User: My target is a DUF4232 domain-containing protein from Streptomycetaceae: MALDATNAAPDQSSGRINITMVNKGSATCSATGFAGVDIKDADHTSNPVERGQAQPRVTTLKPGDAAVFDLAYTIDGSGKSLAHPTDILVTPPNETHTVSLKWPAGAGGIKGAYTDVQVYPTHTTN

The starting design is an 86-residue minibinder: HMQMMMVMMQMMQVRQPYRQVRRMFLRMIERVRDLRKNLQRRGGSPRIVRMLLRLEEMLIDMGEEAQEEHRRRMRPLRRRLRRLAQ

Where do they meet?

Expert: Every structure and binding outcome here is computed, not measured. Two binder helices lie against the target's loops. Helix 1 mainly faces target Asp41 to Glu50 and Ala113 to Thr115, while helix 2 meets target Gly79 to His84. Each trial alters the incumbent, the best binder so far.

User: What does p.Arg27Trp do?

Expert: Binder Arg27, on helix 1, only grazes target His44. Predicted affinity is essentially unchanged, so the start remains the incumbent. Tryptophan finds no steady partner, suggesting a peripheral position, although binder Arg31 gains a hydrogen bond to target Asn47.

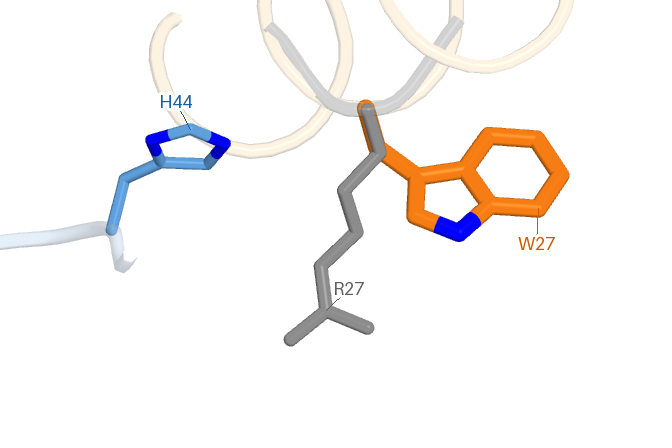
The p.Arg27Trp substitution near target His44, with the old side chain gray, the new one orange and target residues blue. These views use one predicted model apiece and draw its polar contacts as dashes; the description keeps to bonds found in a majority of the models.

User: And p.Glu64Val?

Expert: Binder Glu64, on helix 2, rests against target Lys80. The variant scores level with the start and is set aside. Valine touches target Leu82 as well as Lys80, but that extra packing apparently brings no net benefit.

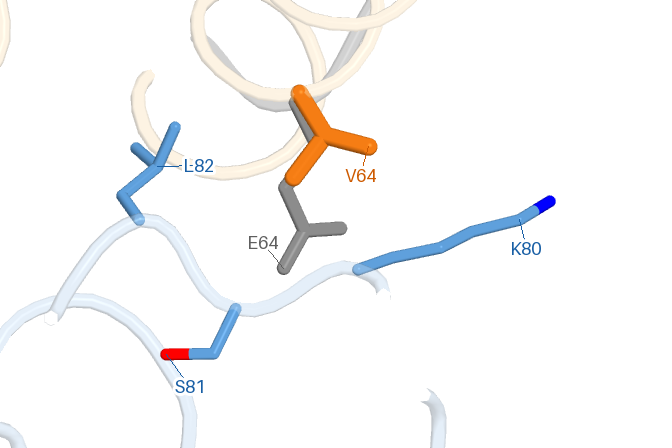
Binder p.Glu64Val with target Lys80, Ser81 and Leu82.

User: What about p.Leu26Asn with p.Glu30Asn?

Expert: On helix 1, Leu26 lies against target His44 and Ala113, while binder Glu30 hydrogen-bonds to target His44 and the Asn47 backbone. Predicted binding is far weaker, and the pair is dropped. No reliable pose emerges. Losing both a hydrophobic contact and glutamate's reach could be responsible, but the effects cannot be separated.

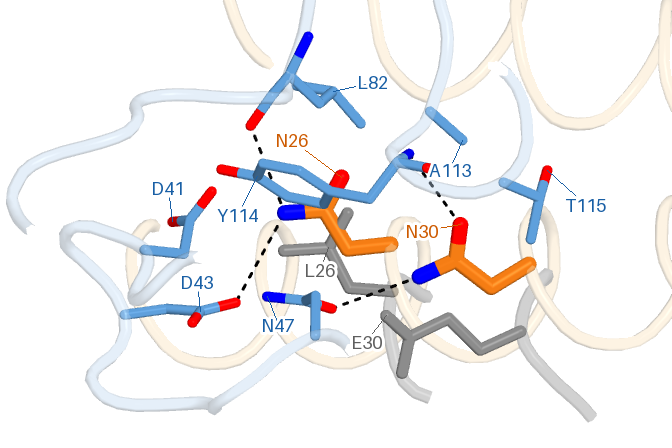
Binder p.Leu26Asn and p.Glu30Asn amid target residues including Asn47, Leu82 and Ala113.

User: How does p.Glu64Gln fare?

Expert: This again replaces the glutamate beside target Lys80. Predicted affinity increases, making this the incumbent. Glutamine contacts target Lys80 and Leu82 and hydrogen-bonds to the Lys80 backbone. Since valine reaches the same residues without benefit, the likely advantage is the amide, which can donate a hydrogen bond as neither valine nor charged glutamate can.

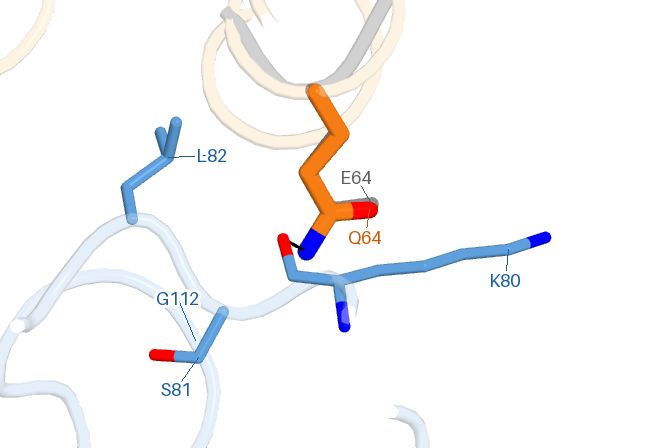
Binder p.Glu64Gln with target Lys80, Ser81, Leu82 and Gly112.

User: And p.Arg22His?

Expert: Arg22, on helix 1, forms salt bridges with target Asp41 and Asp43 and hydrogen-bonds to the Leu82 backbone. The result is a predicted gain, and it is carried forward. Histidine keeps the backbone bond and both touches and hydrogen-bonds to Asp43. Binder Leu26 trades target Ala113 for Leu82 and Tyr114, while binder Arg33 loses its backbone bonds. A compact ring may seat the helix better, outweighing the lost salt bridges.

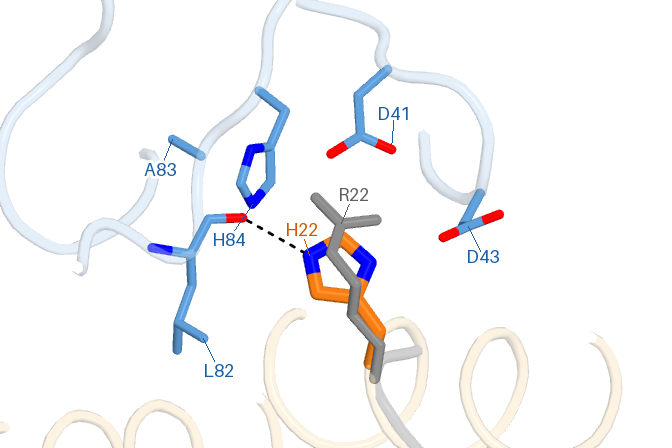
Binder p.Arg22His with target Asp41, Asp43, Leu82 and His84.

User: What happens with p.Arg15Met?

Expert: Arg15, on helix 1, brushes target Ala42 and Asp43. Predicted binding holds steady, and the incumbent stays. Methionine makes no lasting contact, so the charge here seems dispensable.

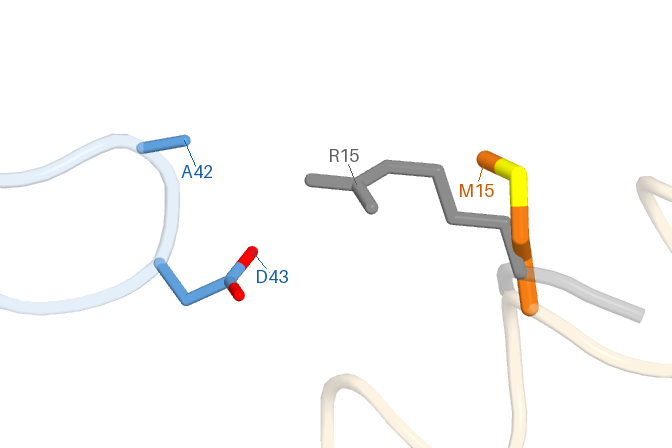
Binder p.Arg15Met near target Ala42 and Asp43.

User: And p.Arg15Lys?

Expert: This replaces the same arginine at the fringe of target Ala42 and Asp43. It scores about the same and is not kept. Lysine preserves the charge but also lacks a steady partner.

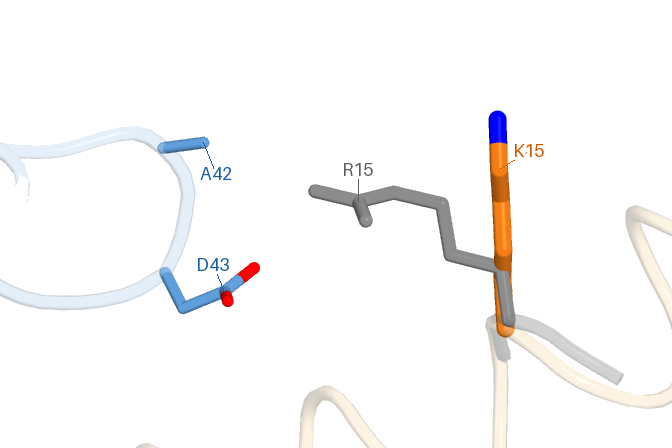
Binder p.Arg15Lys near target Ala42 and Asp43.

User: What about p.His22Lys?

Expert: Binder His22 bonds to target Asp43 and the Leu82 backbone. Predicted affinity decreases, so histidine stays. Lysine keeps the backbone bond, forms a salt bridge with target Asp43 and reaches His84, yet binder Leu26 and Arg33 partly revert to the contacts they have alongside Arg22. Both long cations thus appear to favor a poorer seating.

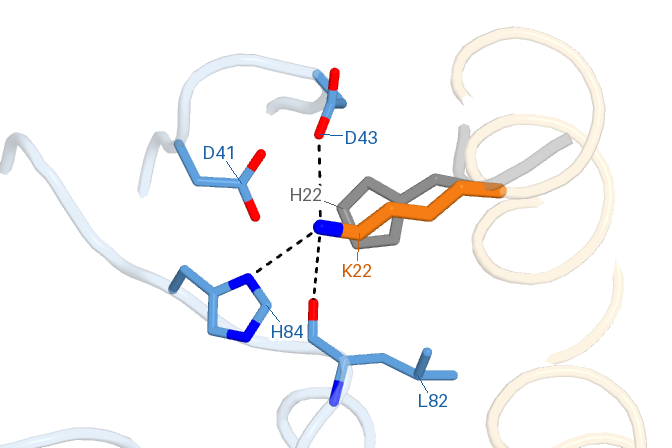
Binder p.His22Lys with target Asp41, Asp43, Leu82 and His84.

User: How does p.Gln67Thr compare?

Expert: Gln67, on helix 2, hydrogen-bonds to target His84 and the backbone of Lys80 and Ser81, and leans on Leu82. The variant is expected to be a much weaker binder and is discarded. Threonine merely skims Leu82, which binder Gln64 no longer touches. It is probably too short to bridge to this loop.

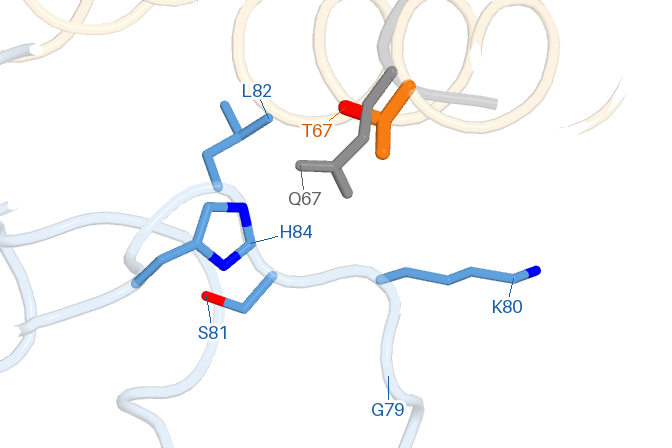
Binder p.Gln67Thr with target Lys80, Ser81, Leu82 and His84.

User: And p.Gly63Ala with p.Gln64Leu?

Expert: Gly63, on helix 2, lies just within reach of target Leu82, and binder Gln64 engages target Lys80 and Leu82. The pair scores far below the incumbent, which stands. The pose is too uncertain to read. Added bulk or the missing amide could matter, and this trial alone cannot say which.

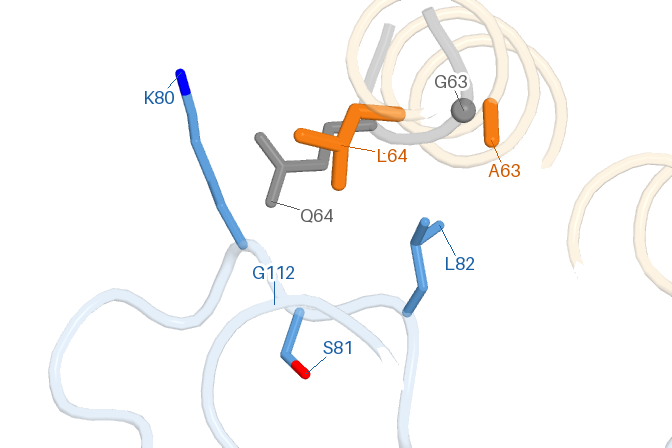
Binder p.Gly63Ala and p.Gln64Leu with target Lys80, Ser81, Leu82 and Gly112.

User: What do p.Glu30Thr and p.Arg71Phe do together?

Expert: Binder Glu30 engages target His44, Ser46 and Asn47, while Arg71, on helix 2, bonds to the target's Gly79 backbone. Predicted binding is weaker, so neither is kept. Threonine hardly reaches target Asn47 and Thr115, and phenylalanine has no stable contact. Lost hydrogen bonds at either position could explain it.

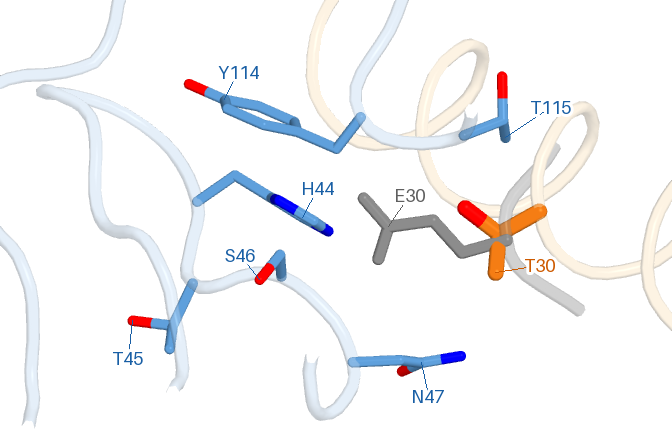
Binder p.Glu30Thr with target His44, Ser46, Asn47 and Thr115.

User: And p.Leu26Phe?

Expert: Binder Leu26 nestles among target His44, Leu82 and Tyr114. There is a large predicted loss, so leucine stays. Phenylalanine retains those neighbors and adds target Ala113, but binder His22 and Arg23 lose their hydrogen bonds to target Asp43. The larger ring may wedge that part of the interface apart.

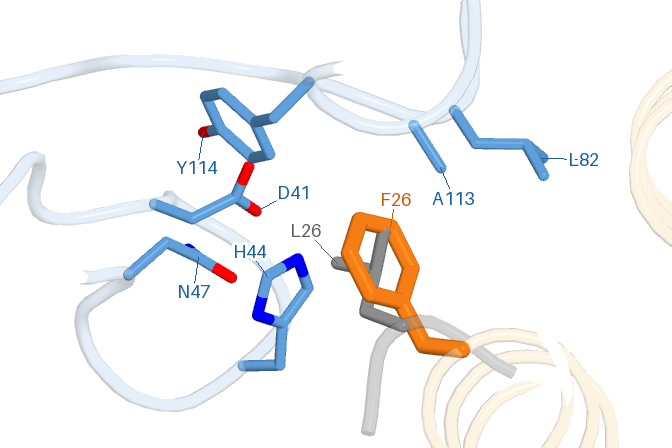
Binder p.Leu26Phe with target His44, Leu82, Ala113 and Tyr114.

User: What about p.His22Tyr with p.Glu30Arg?

Expert: Binder His22 links target Asp43 and Leu82, and binder Glu30 bonds to target His44 and Asn47. Predicted affinity decreases sharply, leaving the incumbent in place. The binder shifts: tyrosine meets target Thr45 and Asn47, arginine pairs with target Glu50, and binder Arg19 loses its salt bridge to target Asp43. The bigger ring, the charge reversal or both may drive the move.

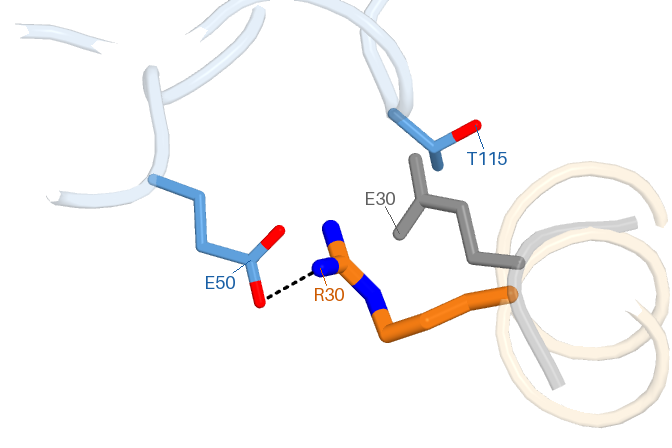
Binder p.Glu30Arg with target Glu50 and Thr115, the old binder overlaid on the new pose.

User: And p.Gly63Ala alone?

Expert: Binder Gly63 has only a glancing contact with target Leu82. Predicted binding is much weaker, so glycine stays. Alanine presses against Leu82, while binder Leu26 loses that contact and binder Glu56 loses its bond to target Thr115. Glycine probably leaves room for close approach, and this substitution could by itself account for the earlier loss alongside p.Gln64Leu.

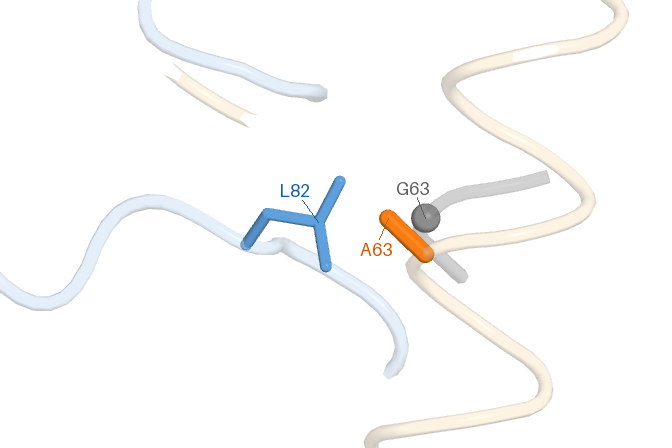
Binder p.Gly63Ala beside target Leu82.

User: How about p.Ile60Ser with p.Gly63Met?

Expert: Ile60, on helix 2, rests on target Gly112, and binder Gly63 borders target Leu82. The pair scores far below the incumbent and is dropped. With no dependable pose, crowding by methionine is only an inference from the alanine result, and losing isoleucine's packing may contribute.

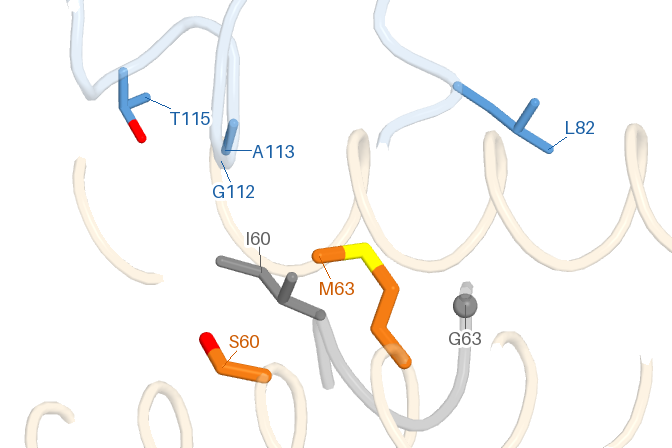
Binder p.Ile60Ser and p.Gly63Met with target Leu82, Gly112, Ala113 and Thr115.

User: And p.Glu56Met with p.Gln67Thr?

Expert: Glu56, on helix 2, hydrogen-bonds to target Thr115, while binder Gln67 holds the target's Lys80 loop. This is expected to be a weaker binder and is not adopted. Threonine again forfeits the loop bonds, methionine lies against Thr115, and binder Ile60 gains target Ala113. The loss is milder than with p.Gln67Thr alone, so methionine may partly compensate.

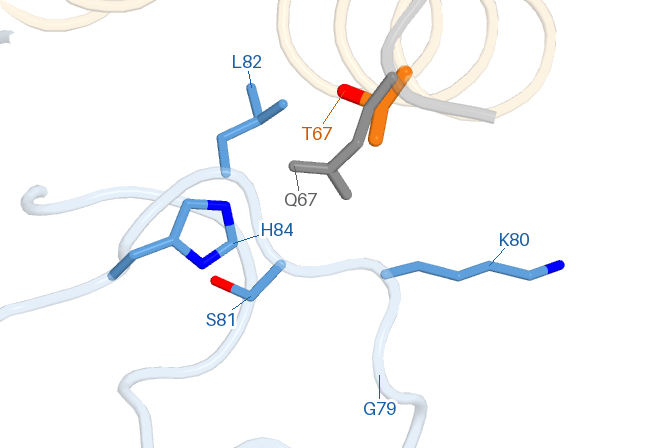
Binder p.Gln67Thr with target Gly79 to Leu82 and His84.

User: What about p.Arg31Ala with p.Glu56Gln?

Expert: Arg31, on helix 1, grazes target Asn47, and binder Glu56 bonds to target Thr115. Predicted binding is stronger, and both enter the incumbent. The new residues keep those same contacts, while binder Ile60 adds target Ala113. These small changes do not clearly explain the gain, and neither substitution can be credited alone.

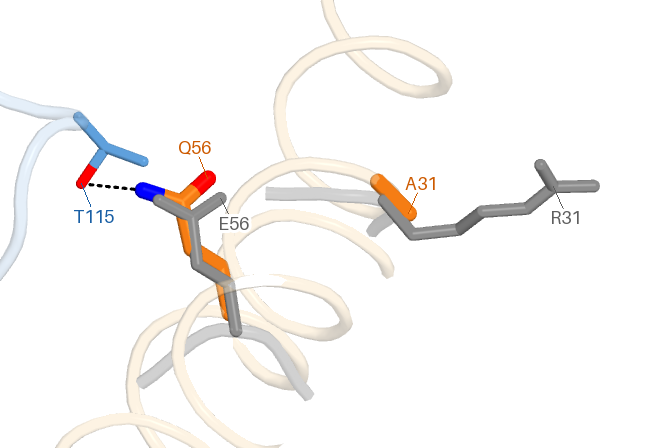
Binder p.Arg31Ala and p.Glu56Gln with target Thr115.

User: How does p.Glu30His fare?

Expert: Binder Glu30 bonds to target His44 and the Asn47 backbone and touches Ser46. Predicted affinity decreases, so glutamate stays. Histidine still touches Asn47 but bonds to the target's Ala113 backbone instead, and binder Leu26 loses target His44 and Leu82. The ring seemingly cannot reproduce glutamate's bonding geometry.

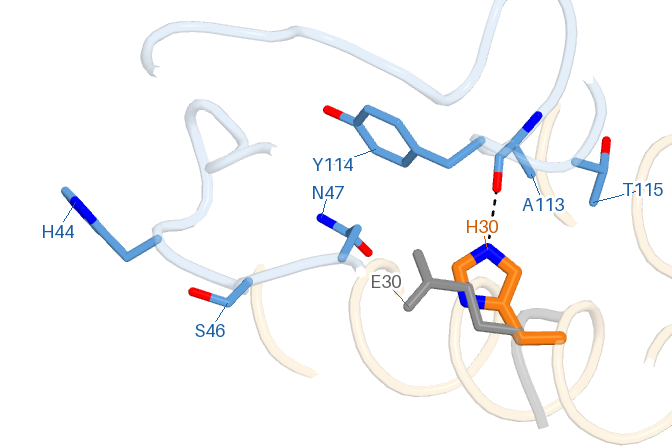
Binder p.Glu30His with target His44, Ser46, Asn47 and Ala113.

User: And p.Arg33Thr with p.Lys37Arg?

Expert: On helix 1, Arg33 touches target Thr115, and binder Lys37 forms a salt bridge with target Glu50. There is no clear predicted gain or loss, so the incumbent stands. Both contacts survive, and the new arginine bonds to the Thr115 backbone. Binder Gln56 and Ile60 lose their contacts, however, perhaps offsetting that addition.

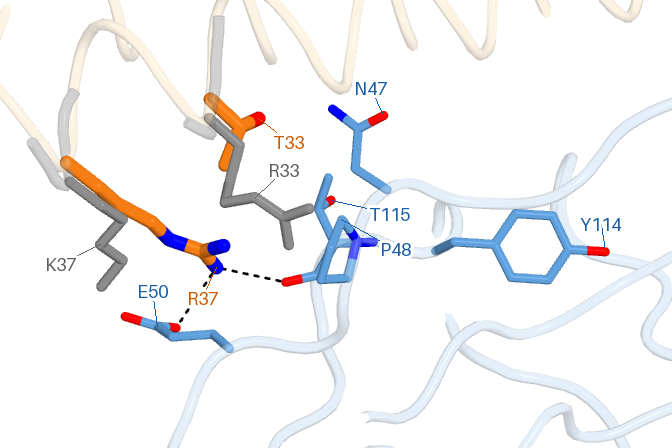
Binder p.Arg33Thr and p.Lys37Arg with target residues including Glu50 and Thr115.

User: Which design is best overall, and what does this target want?

Expert: The best carries p.Arg22His, p.Arg31Ala, p.Glu56Gln and p.Glu64Gln, and is expected to be a far stronger binder than the start: HMQMMMVMMQMMQVRQPYRQVHRMFLRMIEAVRDLRKNLQRRGGSPRIVRMLLRLQEMLIDMGQEAQEEHRRRMRPLRRRLRRLAQ

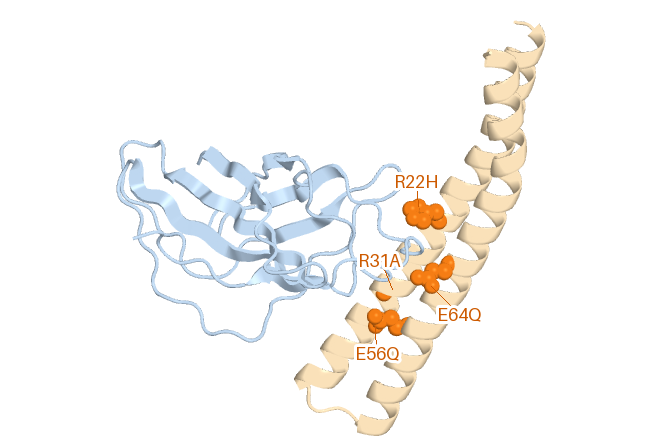
The final complex, with the target pale blue, the binder pale orange and side chains that differ from the start as orange spheres.

On helix 1, the predictions favor histidine at 22 between target Asp43 and Leu82, leucine at 26 against target His44, Leu82 and Tyr114, and glutamate at 30 bonding to target His44 and Asn47. On helix 2, they favor glycine at 63 beside target Leu82, and glutamines at 64 and 67, whose amides reach the backbone of the target's Lys80 loop. Binder Ala31 and Gln56 are favored as a pair, while positions 15 and 27 tolerate the substitutions tried.

The predictions argue against long cations at binder position 22, extra bulk at 26 or 63, replacing the glutamate at 30, and shortening the side chain at 67. These loops appear to reward close fit and well-placed hydrogen bonds more than added salt bridges or larger side chains.